How does an antibody grip a surface where greasy methionines and phenylalanines lie among small polar side chains and charges? That is the problem posed by this largely helical site on a DUF1844 domain-containing protein from unclassified Candidatus Omnitrophota. The binder, an antibody Fv, has to cover nonpolar patches without stranding the polar groups beside them. Every structure and effect described here is computed, and none has been confirmed by experiment.

Target sequence: MVEETGLPEPTFAAFLSSLSMQAMMALGELPIPGTNQRREDLEQARYLIDTLGLLQQKTQGNLTPEESQFLENALYELRMRYTQRLQASIPPPPGEPRR

Starting design: VH: QVQLVQSGAEVKKPGSSVKVSCKASGGLSDPEFISWVRQAPGQGLEWMGWILTVFREANYAQKFQGRVIITADESSNTAYMELNSLKSEDTAVYYCAKLDFLLDLSLGAIYLLGMDIWGQGTMVTVSS VL: DIVLTQTPLSLPVSLGDQASISCRSSQSLVYSGGGSLLHWYLQKPGQSPKLLIYKASNRASGVPDRFSGSGSGTDFTLKISRVEAEDLGVYFCSQTLSFDDITFGAGTKLELK

Numbering runs sequentially along each chain. Binder residues are marked VH or VL, and unmarked residues belong to the target.

## Candidate 1: VH A109Y

VH A109, in CDR-H3, only grazes S18. What does VH A109Y do to predicted affinity?

It raises it, making this the best design so far. The tyrosine lies against P8 and A14 and forms a backbone hydrogen bond to S18, while VL L97 loses P8. The ring probably covers nonpolar surface that alanine cannot reach.

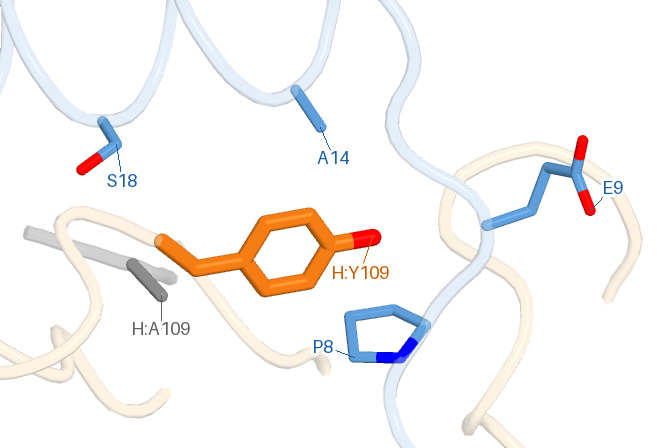
VH A109Y near P8, E9, A14 and S18, with the old side chain gray, the new one orange and target residues blue. Each close-up shows one of several predicted models, with close polar atoms joined by dashes; the text follows the consensus of the predictions, so the two can differ.

## Candidate 2: VH L52Y + VL L97D

VH L52, in CDR-H2, rests on M21, and VL L97, in CDR-L3, now has no steady contact. Would you expect VH L52Y + VL L97D to help engagement?

No, the pair is predicted to hinder it greatly and is dropped. The tyrosine keeps M21 and the aspartate finds no partner. VH F33 gains M21, but VH P31 loses it and VL F99 loses S17. Crowding around M21 may be responsible, though the new charge could also contribute.

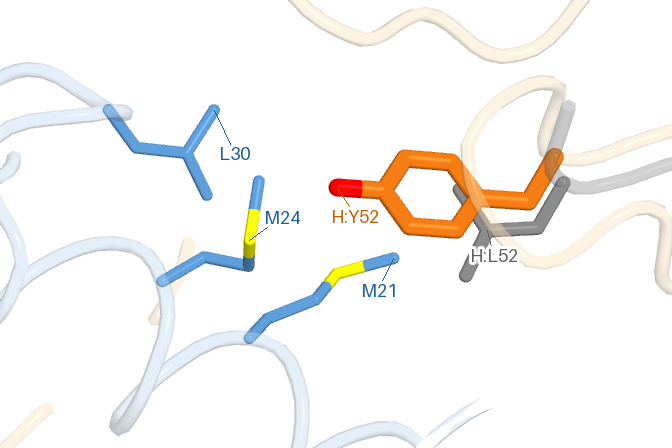
VH L52Y with M21, M24 and L30.

## Candidate 3: VH P31W

VH P31, in CDR-H1, nestles against M21, M24 and L30. Which should bind more tightly, VH P31W or the best design so far?

The best design so far, which keeps its place. Tryptophan makes no lasting contact. VH E32 moves onto M21 and L30, while the VH D30 salt bridge to R38 and the VH E57 hydrogen bond to S17 disappear. Compact, rigid proline seems to fit where a large ring cannot.

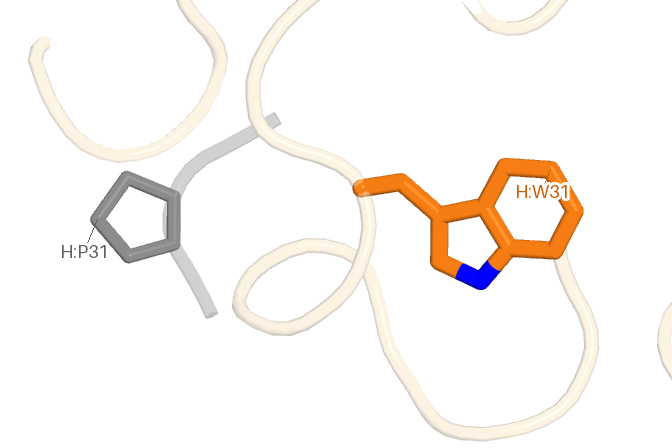
VH P31W, with the old binder laid onto the new pose and no target residue near enough to draw.

## Candidate 4: VH L105I

VH L105, in CDR-H3, touches Q22, M25 and P33. Is VH L105I an improvement?

No, predicted binding is on par, so leucine stays. Isoleucine retains Q22 and M25 but misses P33, and VH G108 loses its backbone hydrogen bond to S18. The position appears tolerant of different branching.

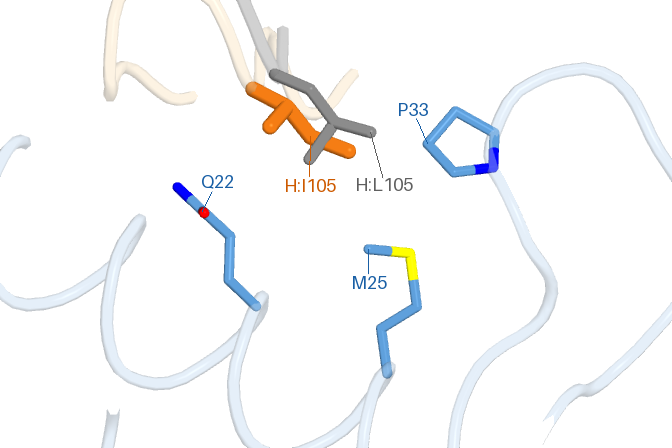
VH L105I with Q22, M25 and P33.

## Candidate 5: VH D30E + VH G108H + VL S98K

VH D30 pairs with R38, VH G108 hydrogen-bonds to S18 through the backbone, and VL S98 has no steady partner. How does VH D30E + VH G108H + VL S98K alter the interaction?

The modelled interaction is enhanced, and all three mutations carry forward. Glutamate preserves the salt bridge and lysine makes no firm contact. Histidine trades the S18 bond for packing on F15 and a hydrogen bond to Q22. That added reach is a plausible cause, but it is not tested alone.

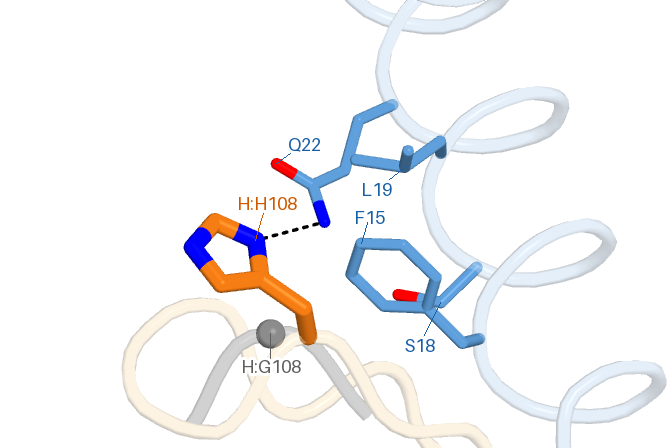
VH G108H with F15, S18, L19 and Q22.

## Candidate 6: VH E57H + VL L97W

VH E57, in CDR-H2, hydrogen-bonds to S17 and leans on F70, while VL L97 remains unengaged. What does VH E57H + VL L97W do to affinity?

Predicted affinity rises, giving a new best design so far. Histidine keeps F70 but gives up S17, tryptophan reaches P8 and E9, and VH L52 gains F70. Replacing a carboxylate beside an aromatic patch may help, as may covering the target's loop; the two cannot be separated here.

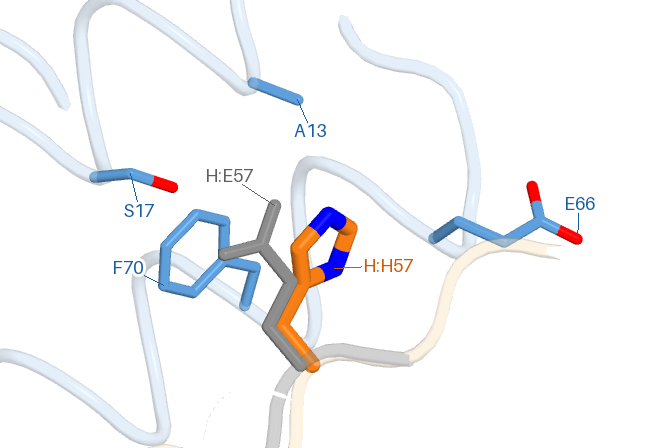
VH E57H with A13, S17, E66 and F70.

## Candidate 7: VH H57K + VH H108G + VH Y109A

VH H57 touches F70, VH H108 touches F15, and VH Y109 holds P8, A14 and S18. Should VH H57K + VH H108G + VH Y109A help engagement?

No, the set is expected to hinder it and is discarded. Lysine keeps F70 and glycine regains its S18 bond, but F15 is released and alanine merely brushes S18. Other contacts shift, including VH L52 leaving F70. Losing the tyrosine probably matters, given candidate 1, although all three mutations may contribute.

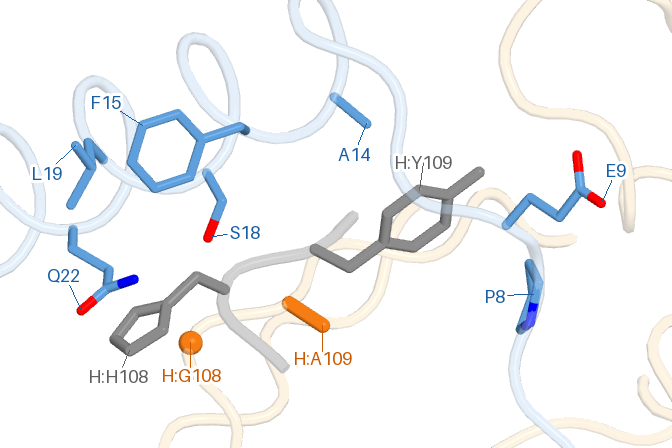
VH H108G + VH Y109A with P8, E9, A14, F15, S18, L19 and Q22.

## Candidate 8: VH H108N

VH H108 sits against F15. Which binds more tightly, VH H108N or the best design so far?

Neither; their predictions look equivalent, and histidine remains. Asparagine also meets F15 and hydrogen-bonds to Q22, suggesting that a ring is optional here.

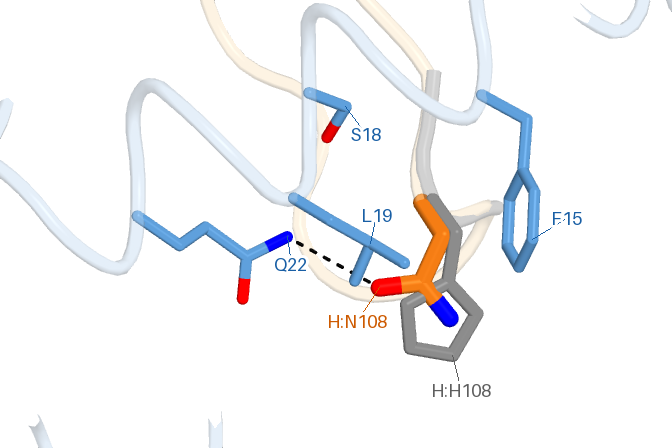
VH H108N with F15, S18, L19 and Q22.

## Candidate 9: VH V54Y + VH F101L + VH Y109W

VH V54 contacts E77 and R81, VH F101 covers M21, and VH Y109 engages P8, A14 and S18. Is VH V54Y + VH F101L + VH Y109W an improvement?

No, it is a predicted step backward and is set aside. Tryptophan keeps the old contacts and adds E9, P10 and T11. However, the new tyrosine swaps R81 for M24, and leucine scarcely reaches M21. VH L52 also leaves M21, and hydrogen bonds from VH S29 to R81 and VH R56 to N73 vanish. Losses on the helices may outweigh the wider loop coverage.

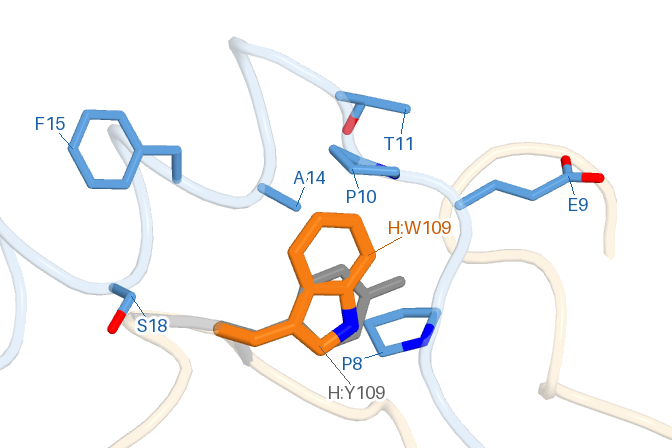
VH Y109W with P8, E9, P10, T11, A14, F15 and S18.

## Candidate 10: VL K98D

VL K98 just skims E9. How does VL K98D alter the interaction?

The computed interaction is essentially unaltered, so lysine stays. Aspartate has no steady contact, and VL W97 loses E9. Indifference to a charge reversal suggests that this position contributes little.

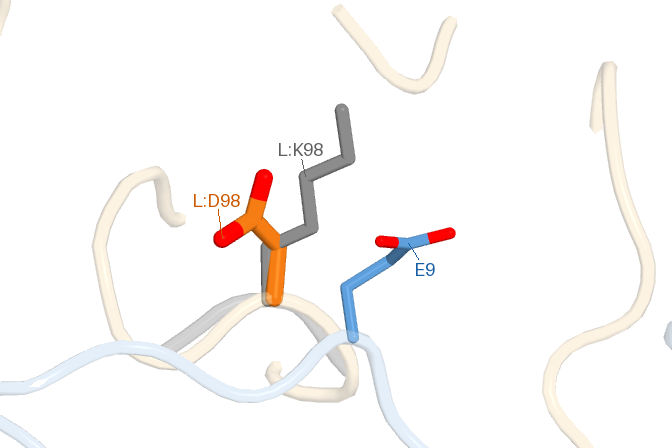
VL K98D with E9.

## Candidate 11: VL V30R

VL V30, in CDR-L1, rests on G6. What does VL V30R do to affinity?

It leaves predicted affinity about where it is, and valine is retained. Arginine exchanges that contact for a salt bridge with E3. An ion pair near the chain's end is probably too exposed to add much.

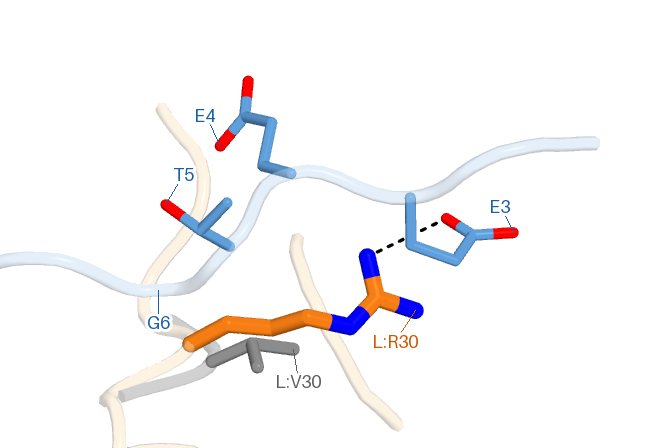
VL V30R with E3, E4, T5 and G6.

## Candidate 12: VH L105A + VH Y109P

VH L105 now touches Q22, and VH Y109 spans P8, A14 and S18. Would you expect VH L105A + VH Y109P to help?

No, modelled engagement suffers, and neither mutation is kept. Alanine hardly reaches Q22, and proline has no stable contact. VH I110 gains S17 and M21, but VH L52, VH L103 and VH L107 lose F70, S18 and L7 respectively. Proline lacks both tyrosine's reach and a backbone NH, which likely hurts, though shortening the leucine may matter too.

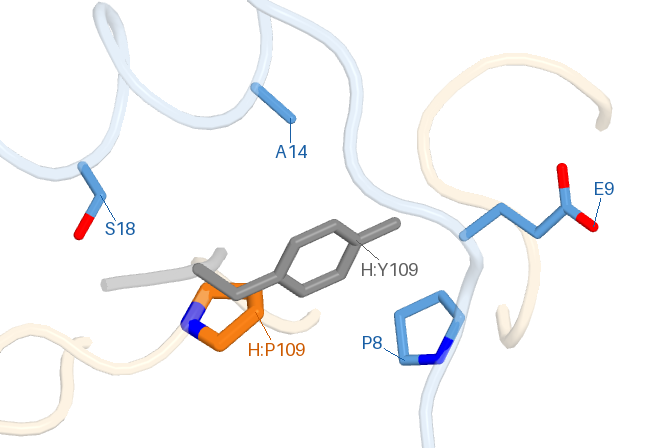
VH Y109P with P8, E9, A14 and S18.

## Candidate 13: VH H108Y + VL W97I

VH H108 contacts F15, and VL W97 lies over P8 and E9. Which binds more tightly, VH H108Y + VL W97I or the best design so far?

They are predicted to be equivalent, so nothing changes. Tyrosine reaches L19 as well as F15, while isoleucine falls out of contact. A gain may offset a loss, or neither may matter much.

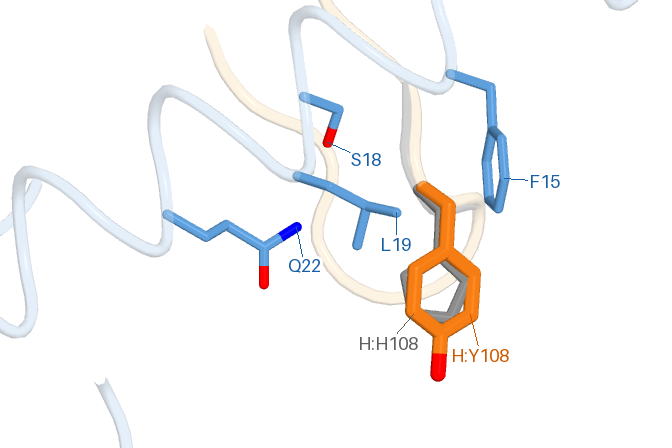
VH H108Y with F15, S18, L19 and Q22.

## Candidate 14: VH H57F

VH H57 leans on F70. Is VH H57F an improvement?

No, it is on par in the predictions, and histidine is kept. Phenylalanine holds F70 and adds A13, so either ring seems adequate.

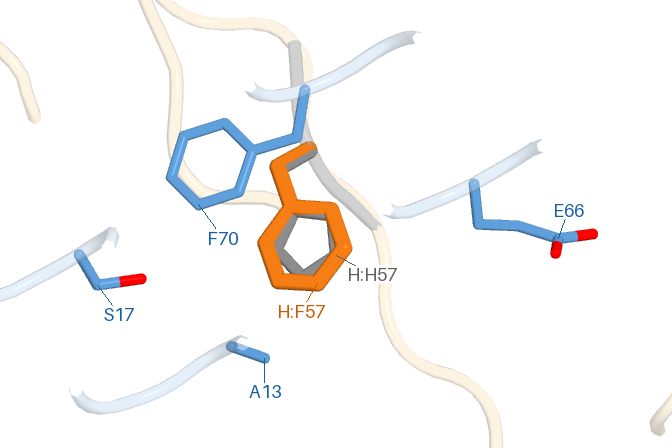
VH H57F with A13, S17, E66 and F70.

## Candidate 15: VH L103M + VH L105M

In CDR-H3, VH L103 touches S18 and M21, and VH L105 touches Q22. How does VH L103M + VH L105M alter the interaction?

Predicted binding is much the same, and the leucines stay. Both methionines reach Q22 and M25, and VH M103 keeps M21 but leaves S18. VH H108 bonds to Q22, VH I110 moves from A14 to S17 and M21, and VL W97 loses E9. The flexible chains appear to redistribute packing without improving it.

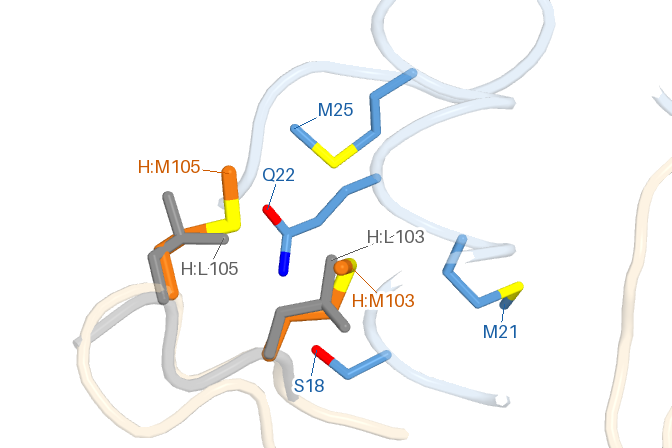
VH L103M + VH L105M with S18, M21, Q22 and M25.

## What does this target want from a binder?

The best design overall is candidate 6, carrying VH D30E + VH E57H + VH G108H + VH A109Y + VL L97W + VL S98K. It is predicted to bind far better than the start, with a confidently modelled interface.

Final design: VH: QVQLVQSGAEVKKPGSSVKVSCKASGGLSEPEFISWVRQAPGQGLEWMGWILTVFRHANYAQKFQGRVIITADESSNTAYMELNSLKSEDTAVYYCAKLDFLLDLSLHYIYLLGMDIWGQGTMVTVSS VL: DIVLTQTPLSLPVSLGDQASISCRSSQSLVYSGGGSLLHWYLQKPGQSPKLLIYKASNRASGVPDRFSGSGSGTDFTLKISRVEAEDLGVYFCSQTWKFDDITFGAGTKLELK

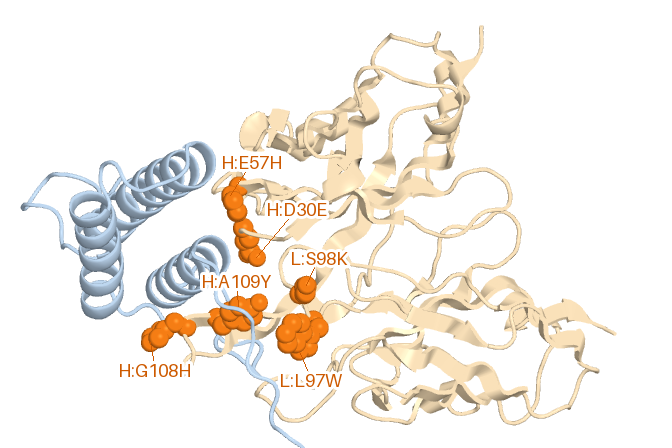
The final complex, with the target pale blue, the binder pale orange and side chains that differ from the start as orange spheres.

The predictions favor nonpolar coverage of the helices and the adjoining loop. Tyrosine at VH 109, over P8 and A14, is the only gain shown by a single mutation. Around M21 they favor compact VH P31 together with VH L52 and VH F101. VH F55, never varied, spans S20, M24, F70, A74, E77 and L78. Salt bridges from VH E30 to R38, VH R56 to E77 and VH E74 to R81 complete the grip.

There is latitude elsewhere. VH 108 suits a side chain that reaches F15, such as histidine or asparagine, and VH 57 accepts histidine or phenylalanine against F70. VH 103 and VH 105 tolerate similar greasy chains, while charge changes at VL 30 and VL 98 bring no predicted gain.

The predictions argue against tryptophan at VH 31 and, from combined mutations, caution against added bulk at VH 52 or VH 54, a smaller residue at VH 101, and alanine or proline at VH 109. Extra contacts alone are no guarantee of tighter predicted binding.